Designing a minibinder against a polyketide cyclase

The target is a polyketide cyclase from an unclassified Pseudonocardia.

Target sequence: MRTPTASATTTVAASPETVYHLVSDLPRMGEWSPENTGGRWVGTPTGPVVGARFAGTNRRGLRRWPTTTVVTDATPGRRFAFETRLGPVTAAEWIYEITPTGTGCEVTESWVDLRRAPVVAIGRVVTGVRDRAAFTRDMLTTTLEKLKATAERED

Starting binder: NEDEKMAAAFRILESAIAEVNAALEAGDEEAVQEAIRRMVEKMRKNPILRKMLPSVKEALKEAGYDVEDQ

A model of the two together, with the target as the first chain:
Amino acid sequence: MRTPTASATTTVAASPETVYHLVSDLPRMGEWSPENTGGRWVGTPTGPVVGARFAGTNRRGLRRWPTTTVVTDATPGRRFAFETRLGPVTAAEWIYEITPTGTGCEVTESWVDLRRAPVVAIGRVVTGVRDRAAFTRDMLTTTLEKLKATAERED
Amino acid sequence: NEDEKMAAAFRILESAIAEVNAALEAGDEEAVQEAIRRMVEKMRKNPILRKMLPSVKEALKEAGYDVEDQ
Repeated sequence: MRTPTASATTTVAASPETVYHLVSDLPRMGEWSPENTGGRWVGTPTGPVVGARFAGTNRRGLRRWPTTTVVTDATPGRRFAFETRLGPVTAAEWIYEITPTGTGCEVTESWVDLRRAPVVAIGRVVTGVRDRAAFTRDMLTTTLEKLKATAERED
Repeated sequence: NEDEKMAAAFRILESAIAEVNAALEAGDEEAVQEAIRRMVEKMRKNPILRKMLPSVKEALKEAGYDVEDQ
């Protein structure tokens, strides 16, 4: 089990199942992600199950880039995780952990930075983010607030 | 079309990065440097990747790699 490079936690007044359905619905990730604009499932399987592949689209200002995502954990109502990859190279892991509470759930979003120096350099140019770890730390709370708002509306 | 050209360019870059990563995993510093030179050459030959090359070279130099053309 990898130690997260960054993580944040929020409470959500919605069922664990509602939150799980949102975080696992990768085509909707653009509703709370700072950079992802959506994408599509590719090949088989075509949904949020372990091994499923998702072709993500991303934007920051005028910059656009693709990502490949592979689902690594799909435990309904409890945990959803995926890796972002550049070809065969894993660049990061994202983990959503959902813990039931008396009035809803607690949601933790974690990011594990797996990039080596050349990938870091390329990413700075492609995305325009010079310090990905700092950017991610700053954005985790905002991302969770948007996810919380959506989950509480749709519960 | 332009989306297909962009996708093809990023596949070339992904392949080159995979070579650099493999050399890093092997712990072979000369192989890493050579893989980086090959990556720069592939980027120079692709019209889309070439546009990013000056900034990529600067970033690689900051990371401690030799990016001068030989």

All structures and outcomes here are computed predictions, with no assay behind them.

The first mutant, Glu25Arg in the binder's first helix, gives a predicted loss. The replacement reverses a charge, but neither version has a reliable placement on the target, so contacts cannot explain the result. The starting design remains the current lead.

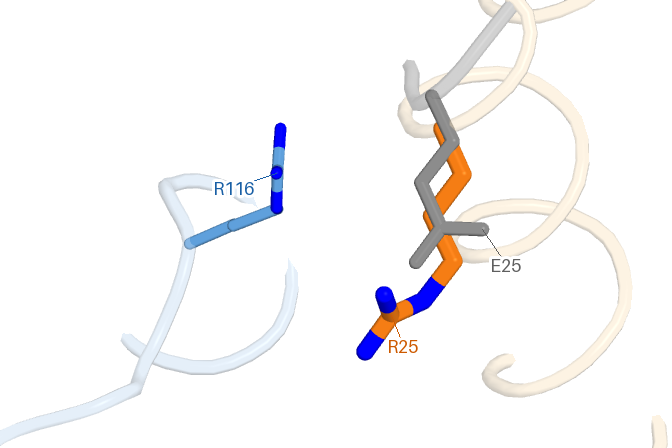
Glu25Arg with target Arg116, showing the old side chain in gray, the new one in orange and target residues in blue. These views use one predicted model apiece and draw its polar contacts as dashes; the discussion ignores those that don't recur across predictions.

Tyr65Ile, in the loop after the third helix, leaves computed binding essentially unchanged. The binding mode is uncertain with either the aromatic ring or the branched side chain, and tyrosine stays.

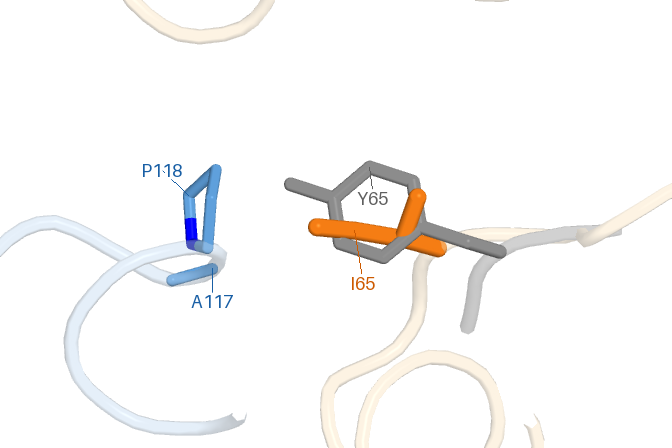
Tyr65Ile with target Ala117 and Pro118.

With Glu62Phe in the third helix, computed binding goes down. An acid gives way to a hydrophobic ring, but there is still no trustworthy interface to interpret. The replacement is dropped.

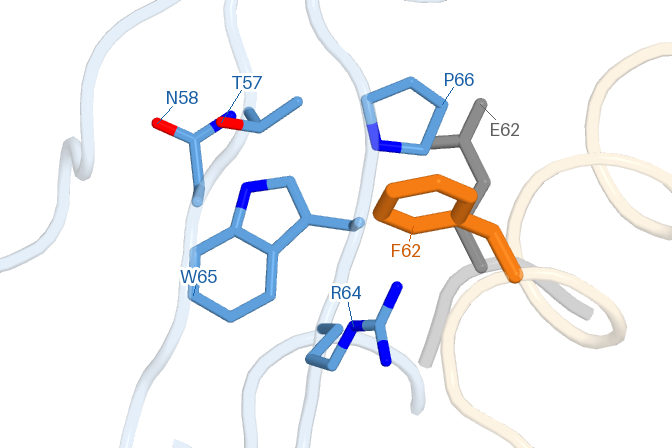
Glu62Phe with target Arg64, Trp65 and Pro66, the old binder laid onto the new pose.

Met39Val, in the second helix, brings a large predicted gain and becomes the current lead. The previously unsettled binder now takes up a defined position, with Val39 just grazing target Ile122. So light a contact hardly explains the effect. Perhaps the compact valine lets the binder's helices sit together in a way that suits the target.

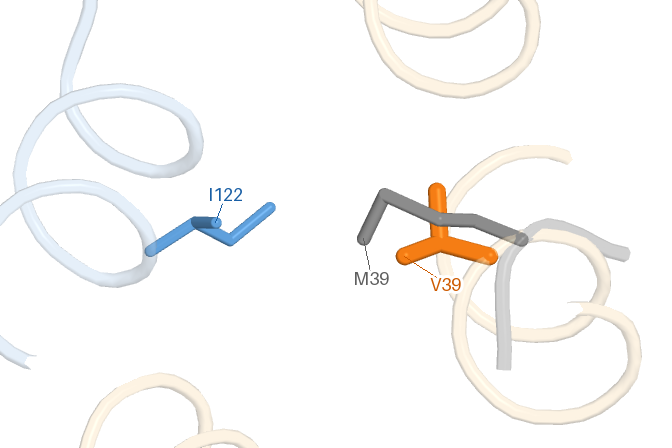
Met39Val with target Ile122.

Ala59Glu in the third helix yields a predicted gain. Alanine rested against target Ala121. Glutamate keeps that contact, lies along target Arg124 and forms salt bridges to both Arg124 and Arg130, so charge pairing is the likely benefit. Elsewhere, binder Glu14 picks up target Gly87, while binder Ile17 leaves target Val119. Glu59 joins the current lead.

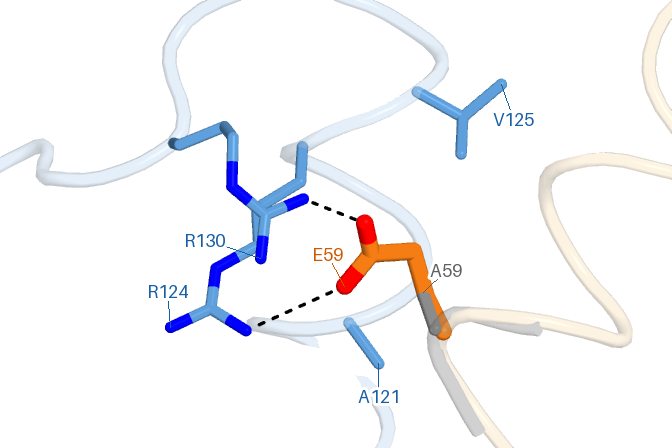
Ala59Glu with target Ala121, Arg124, Val125 and Arg130.

Computed binding goes down sharply with Leu13Lys in the first helix. Leucine only brushed target Ile122 and Val126, whereas lysine presses against Val125 and Val126. The binder shifts: its Val20, Val39 and Leu60 gain contacts, but its Phe10 loses target Trp65, Pro66 and Val126. A charge probably sits poorly among these hydrophobic side chains, and Leu13 is retained.

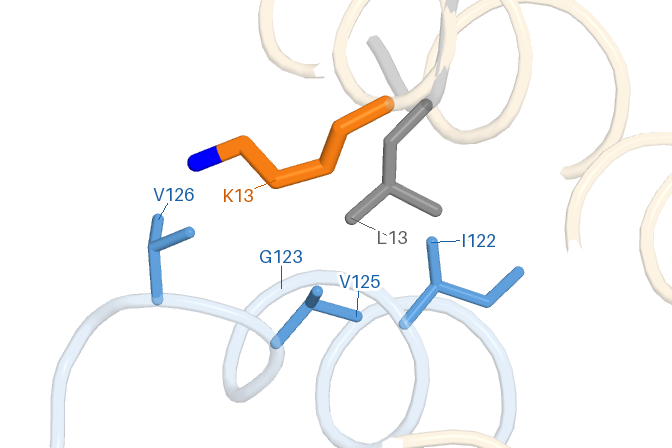
Leu13Lys with target Ile122, Val125 and Val126, the old binder laid onto the new pose.

The next mutant pairs Ile36Asn with Val39Asp, both in the second helix, and shows a large predicted loss. Ile36 had rested on target Pro118 and Val39 had skimmed Ile122; now the binder has no dependable placement. Polar groups plausibly disrupt this nonpolar face, although the blame cannot be divided between the two. Neither is kept.

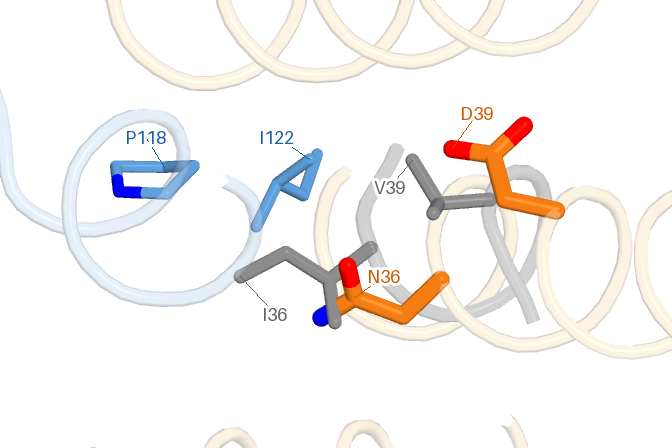
Ile36Asn and Val39Asp with target Pro118 and Ile122.

Glu14Asp, in the first helix, causes a large predicted loss. Glutamate lay against target Leu86 and Gly87 and hydrogen-bonded to the Gly87 backbone. Aspartate instead forms a salt bridge with target Arg63. Binder Ile17 and Leu60 gain contacts, but Phe10 comes away from target Trp65 and Pro66. Being one carbon shorter, aspartate may be unable to reach the loop backbone, so Glu14 stays.

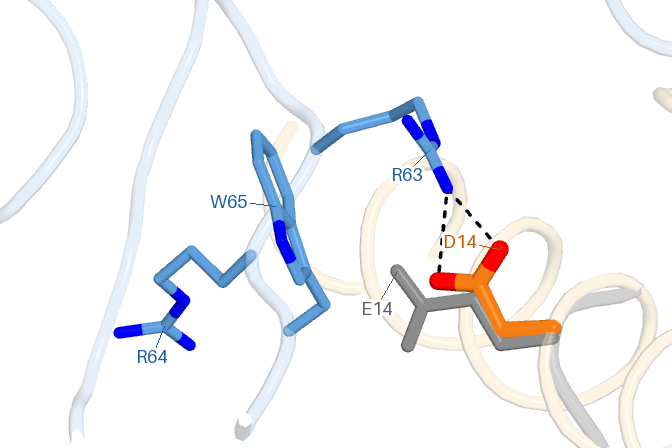
Glu14Asp with target Arg63, Arg64 and Trp65, the old binder laid onto the new pose.

When Ala7Met and Ile17Leu are made together in the first helix, computed binding goes up. Alanine had no consistent partner, while the longer methionine reaches target Pro66. Leu17 contacts target Ile122, as isoleucine did. The added nonpolar contact is an attractive explanation, but neither replacement is tested alone. Both enter the current lead.

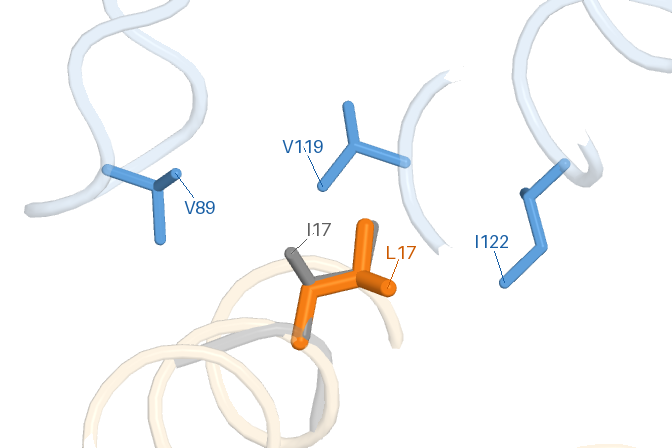
Ile17Leu with target Val89, Val119 and Ile122.

Tyr65Trp in the binder's final loop produces a large predicted loss. Both rings lie against target Pro118, so the contacts give no clear cause. The larger indole may fit less comfortably there, and tyrosine is kept.

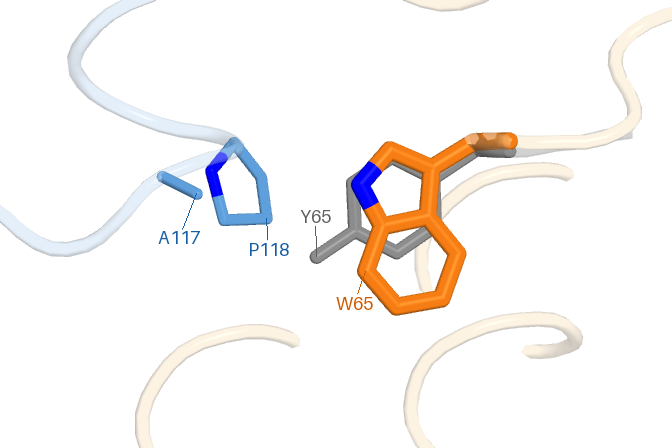
Binder Tyr65Trp with target Ala117 and Pro118.

A predicted loss follows Asp3Glu, near the start of the first helix. Neither acid makes lasting contact with the target, and the one new interaction, a salt bridge from binder Glu25 to target Arg116, does not account for a decline. Asp3 remains.

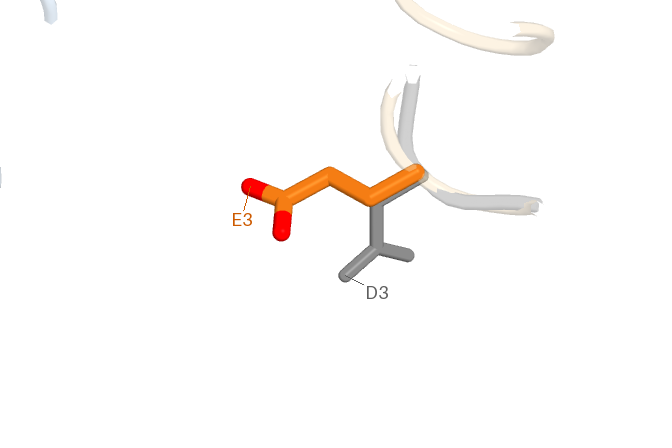
Asp3Glu, with no target residue close enough to be drawn.

For Ala63Val in the third helix, computed binding goes down. Alanine had no regular contact with the target, whereas valine meets target Ala117. An extra contact need not help: this branched side chain may crowd the interface or suit the helix less well. The current lead keeps alanine.

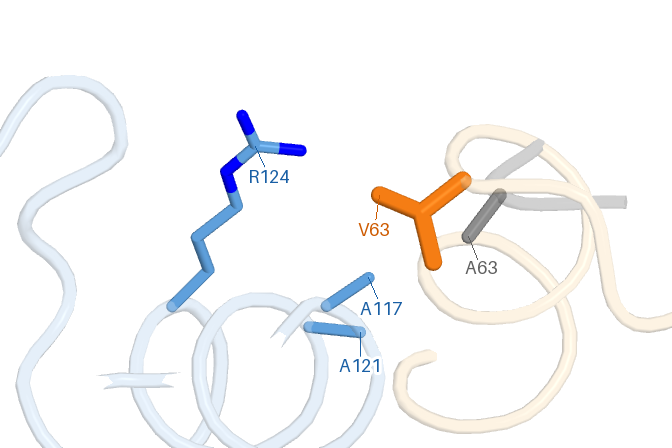
Ala63Val with target Ala117, Ala121 and Arg124.

Arg38Lys, in the second helix, makes no appreciable difference to computed binding. The charge is preserved and neither residue consistently touches the target, which fits a neutral result. It is not adopted.

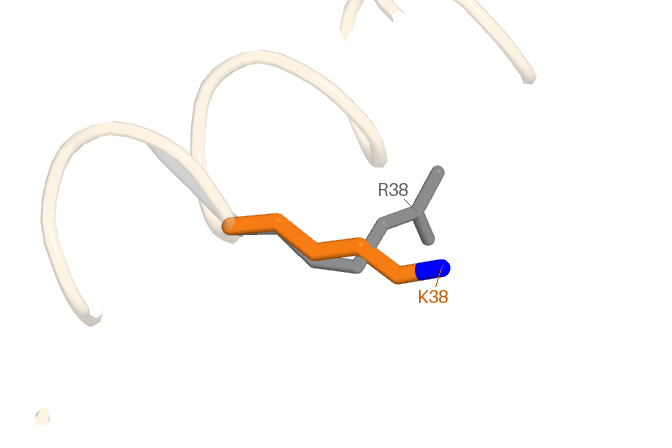
Arg38Lys, with no target residue near enough to show.

Computed binding holds about level with Ile36Leu in the second helix. Both isomers cover target Pro118, although binder Leu17 loses target Ile122 in the mutant. Either aliphatic shape seems adequate here, and the current lead retains isoleucine.

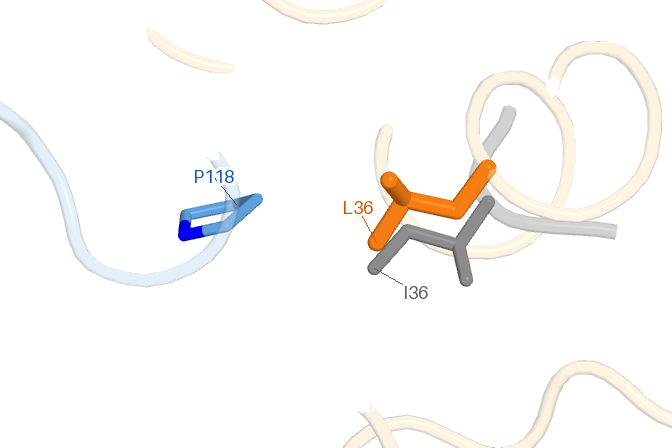
Ile36Leu with target Pro118.

Combining Gln33Glu in the second helix with Val56Phe in the third gives a large predicted loss. Position 33 has no stable target contact before or after. Val56 fitted against target Ile122 and Val125, while phenylalanine meets Ala121 and Ile122. That change makes the ring the likelier cause, though this pair alone cannot prove it. Both are discarded.

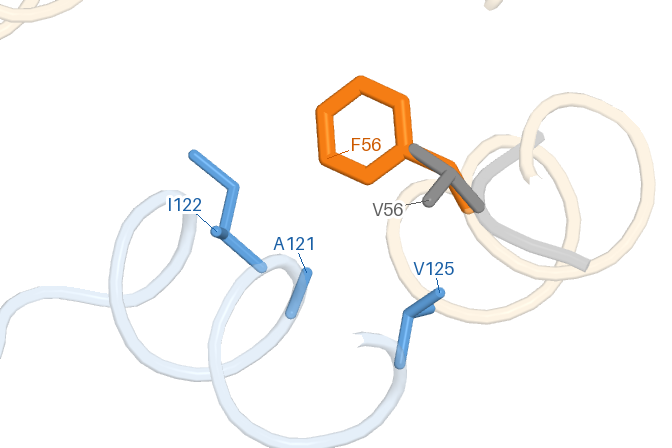
Val56Phe in the double mutant, with target Ala121, Ile122 and Val125.

With Val56Phe on its own, computed binding goes down steeply, so this replacement suffices for a large loss. The ring again trades target Val125 for Ala121. Binder Leu13 gains target Ile122, but binder Ile36 and Tyr65 lose target Pro118, and binder Met52 loses target Val126. The bulky ring probably wedges the surfaces apart. Valine stays.

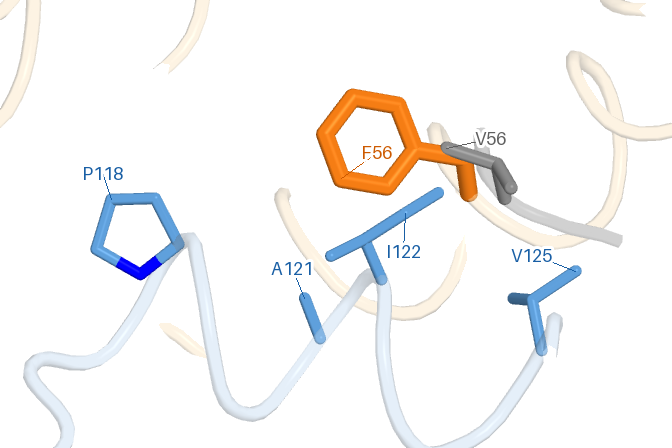
Val56Phe alone, with target Pro118, Ala121, Ile122 and Val125.

Glu59Asp in the third helix results in a large predicted loss. Aspartate keeps the contacts with target Ala121 and Arg124 and both salt bridges. However, binder Met7, Glu14 and Met52 lose target Pro66, Leu86 and Val126 respectively, while binder Leu13 and Leu17 find new partners. Reaching the arginines with a shorter side chain may pull the binder out of its best alignment. Glutamate is retained.

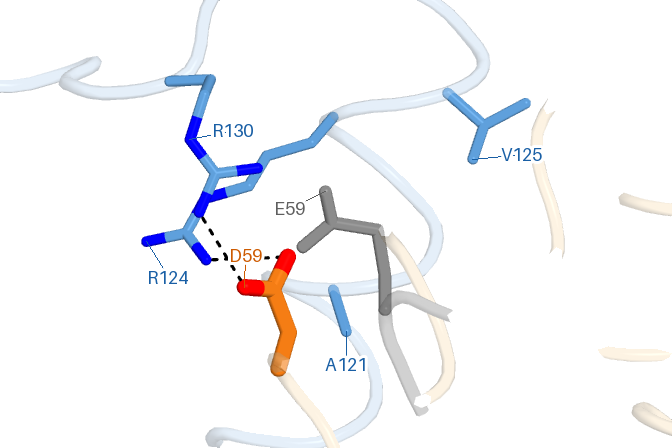
Glu59Asp with target Ala121, Arg124, Val125 and Arg130.

The best design overall carries Ala7Met, Ile17Leu, Met39Val and Ala59Glu. It shows a large predicted gain over the start, and its interface is modelled with confidence.

Final binder: NEDEKMMAAFRILESALAEVNAALEAGDEEAVQEAIRRVVEKMRKNPILRKMLPSVKEELKEAGYDVEDQ

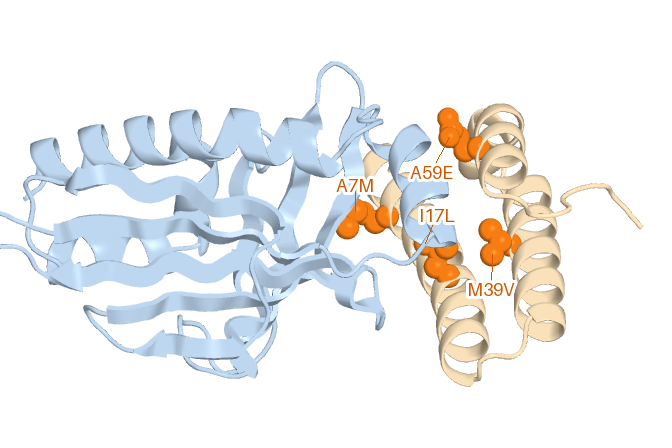
The final complex, with the target in pale blue, the binder in pale orange and side chains that differ from the start as orange spheres.

The predictions favor a close-fitting nonpolar face against the target helix that bears Pro118, Ile122, Val125 and Val126. Binder Val20, Leu24, Ile36 and Tyr65 surround the proline, while Leu17, Met52, Ser55 and Val56 cover the rest. Valine is preferred at binder positions 39 and 56, leucine at 13 and tyrosine over tryptophan at 65, while position 36 accepts isoleucine or leucine. Further along, binder Met6, Met7 and Phe10 offer hydrophobic side chains to the target strand from Arg64 to Pro66.

The predictions also favor two glutamates on the binder: Glu14 for the backbone of target Gly87, and Glu59 for target Arg124 and Arg130. Length appears to matter as well as charge, since aspartate substitutes for neither. They disfavor lysine at binder position 13, polar residues at 36 and 39 together, and extra bulk at 56, 63 or 65.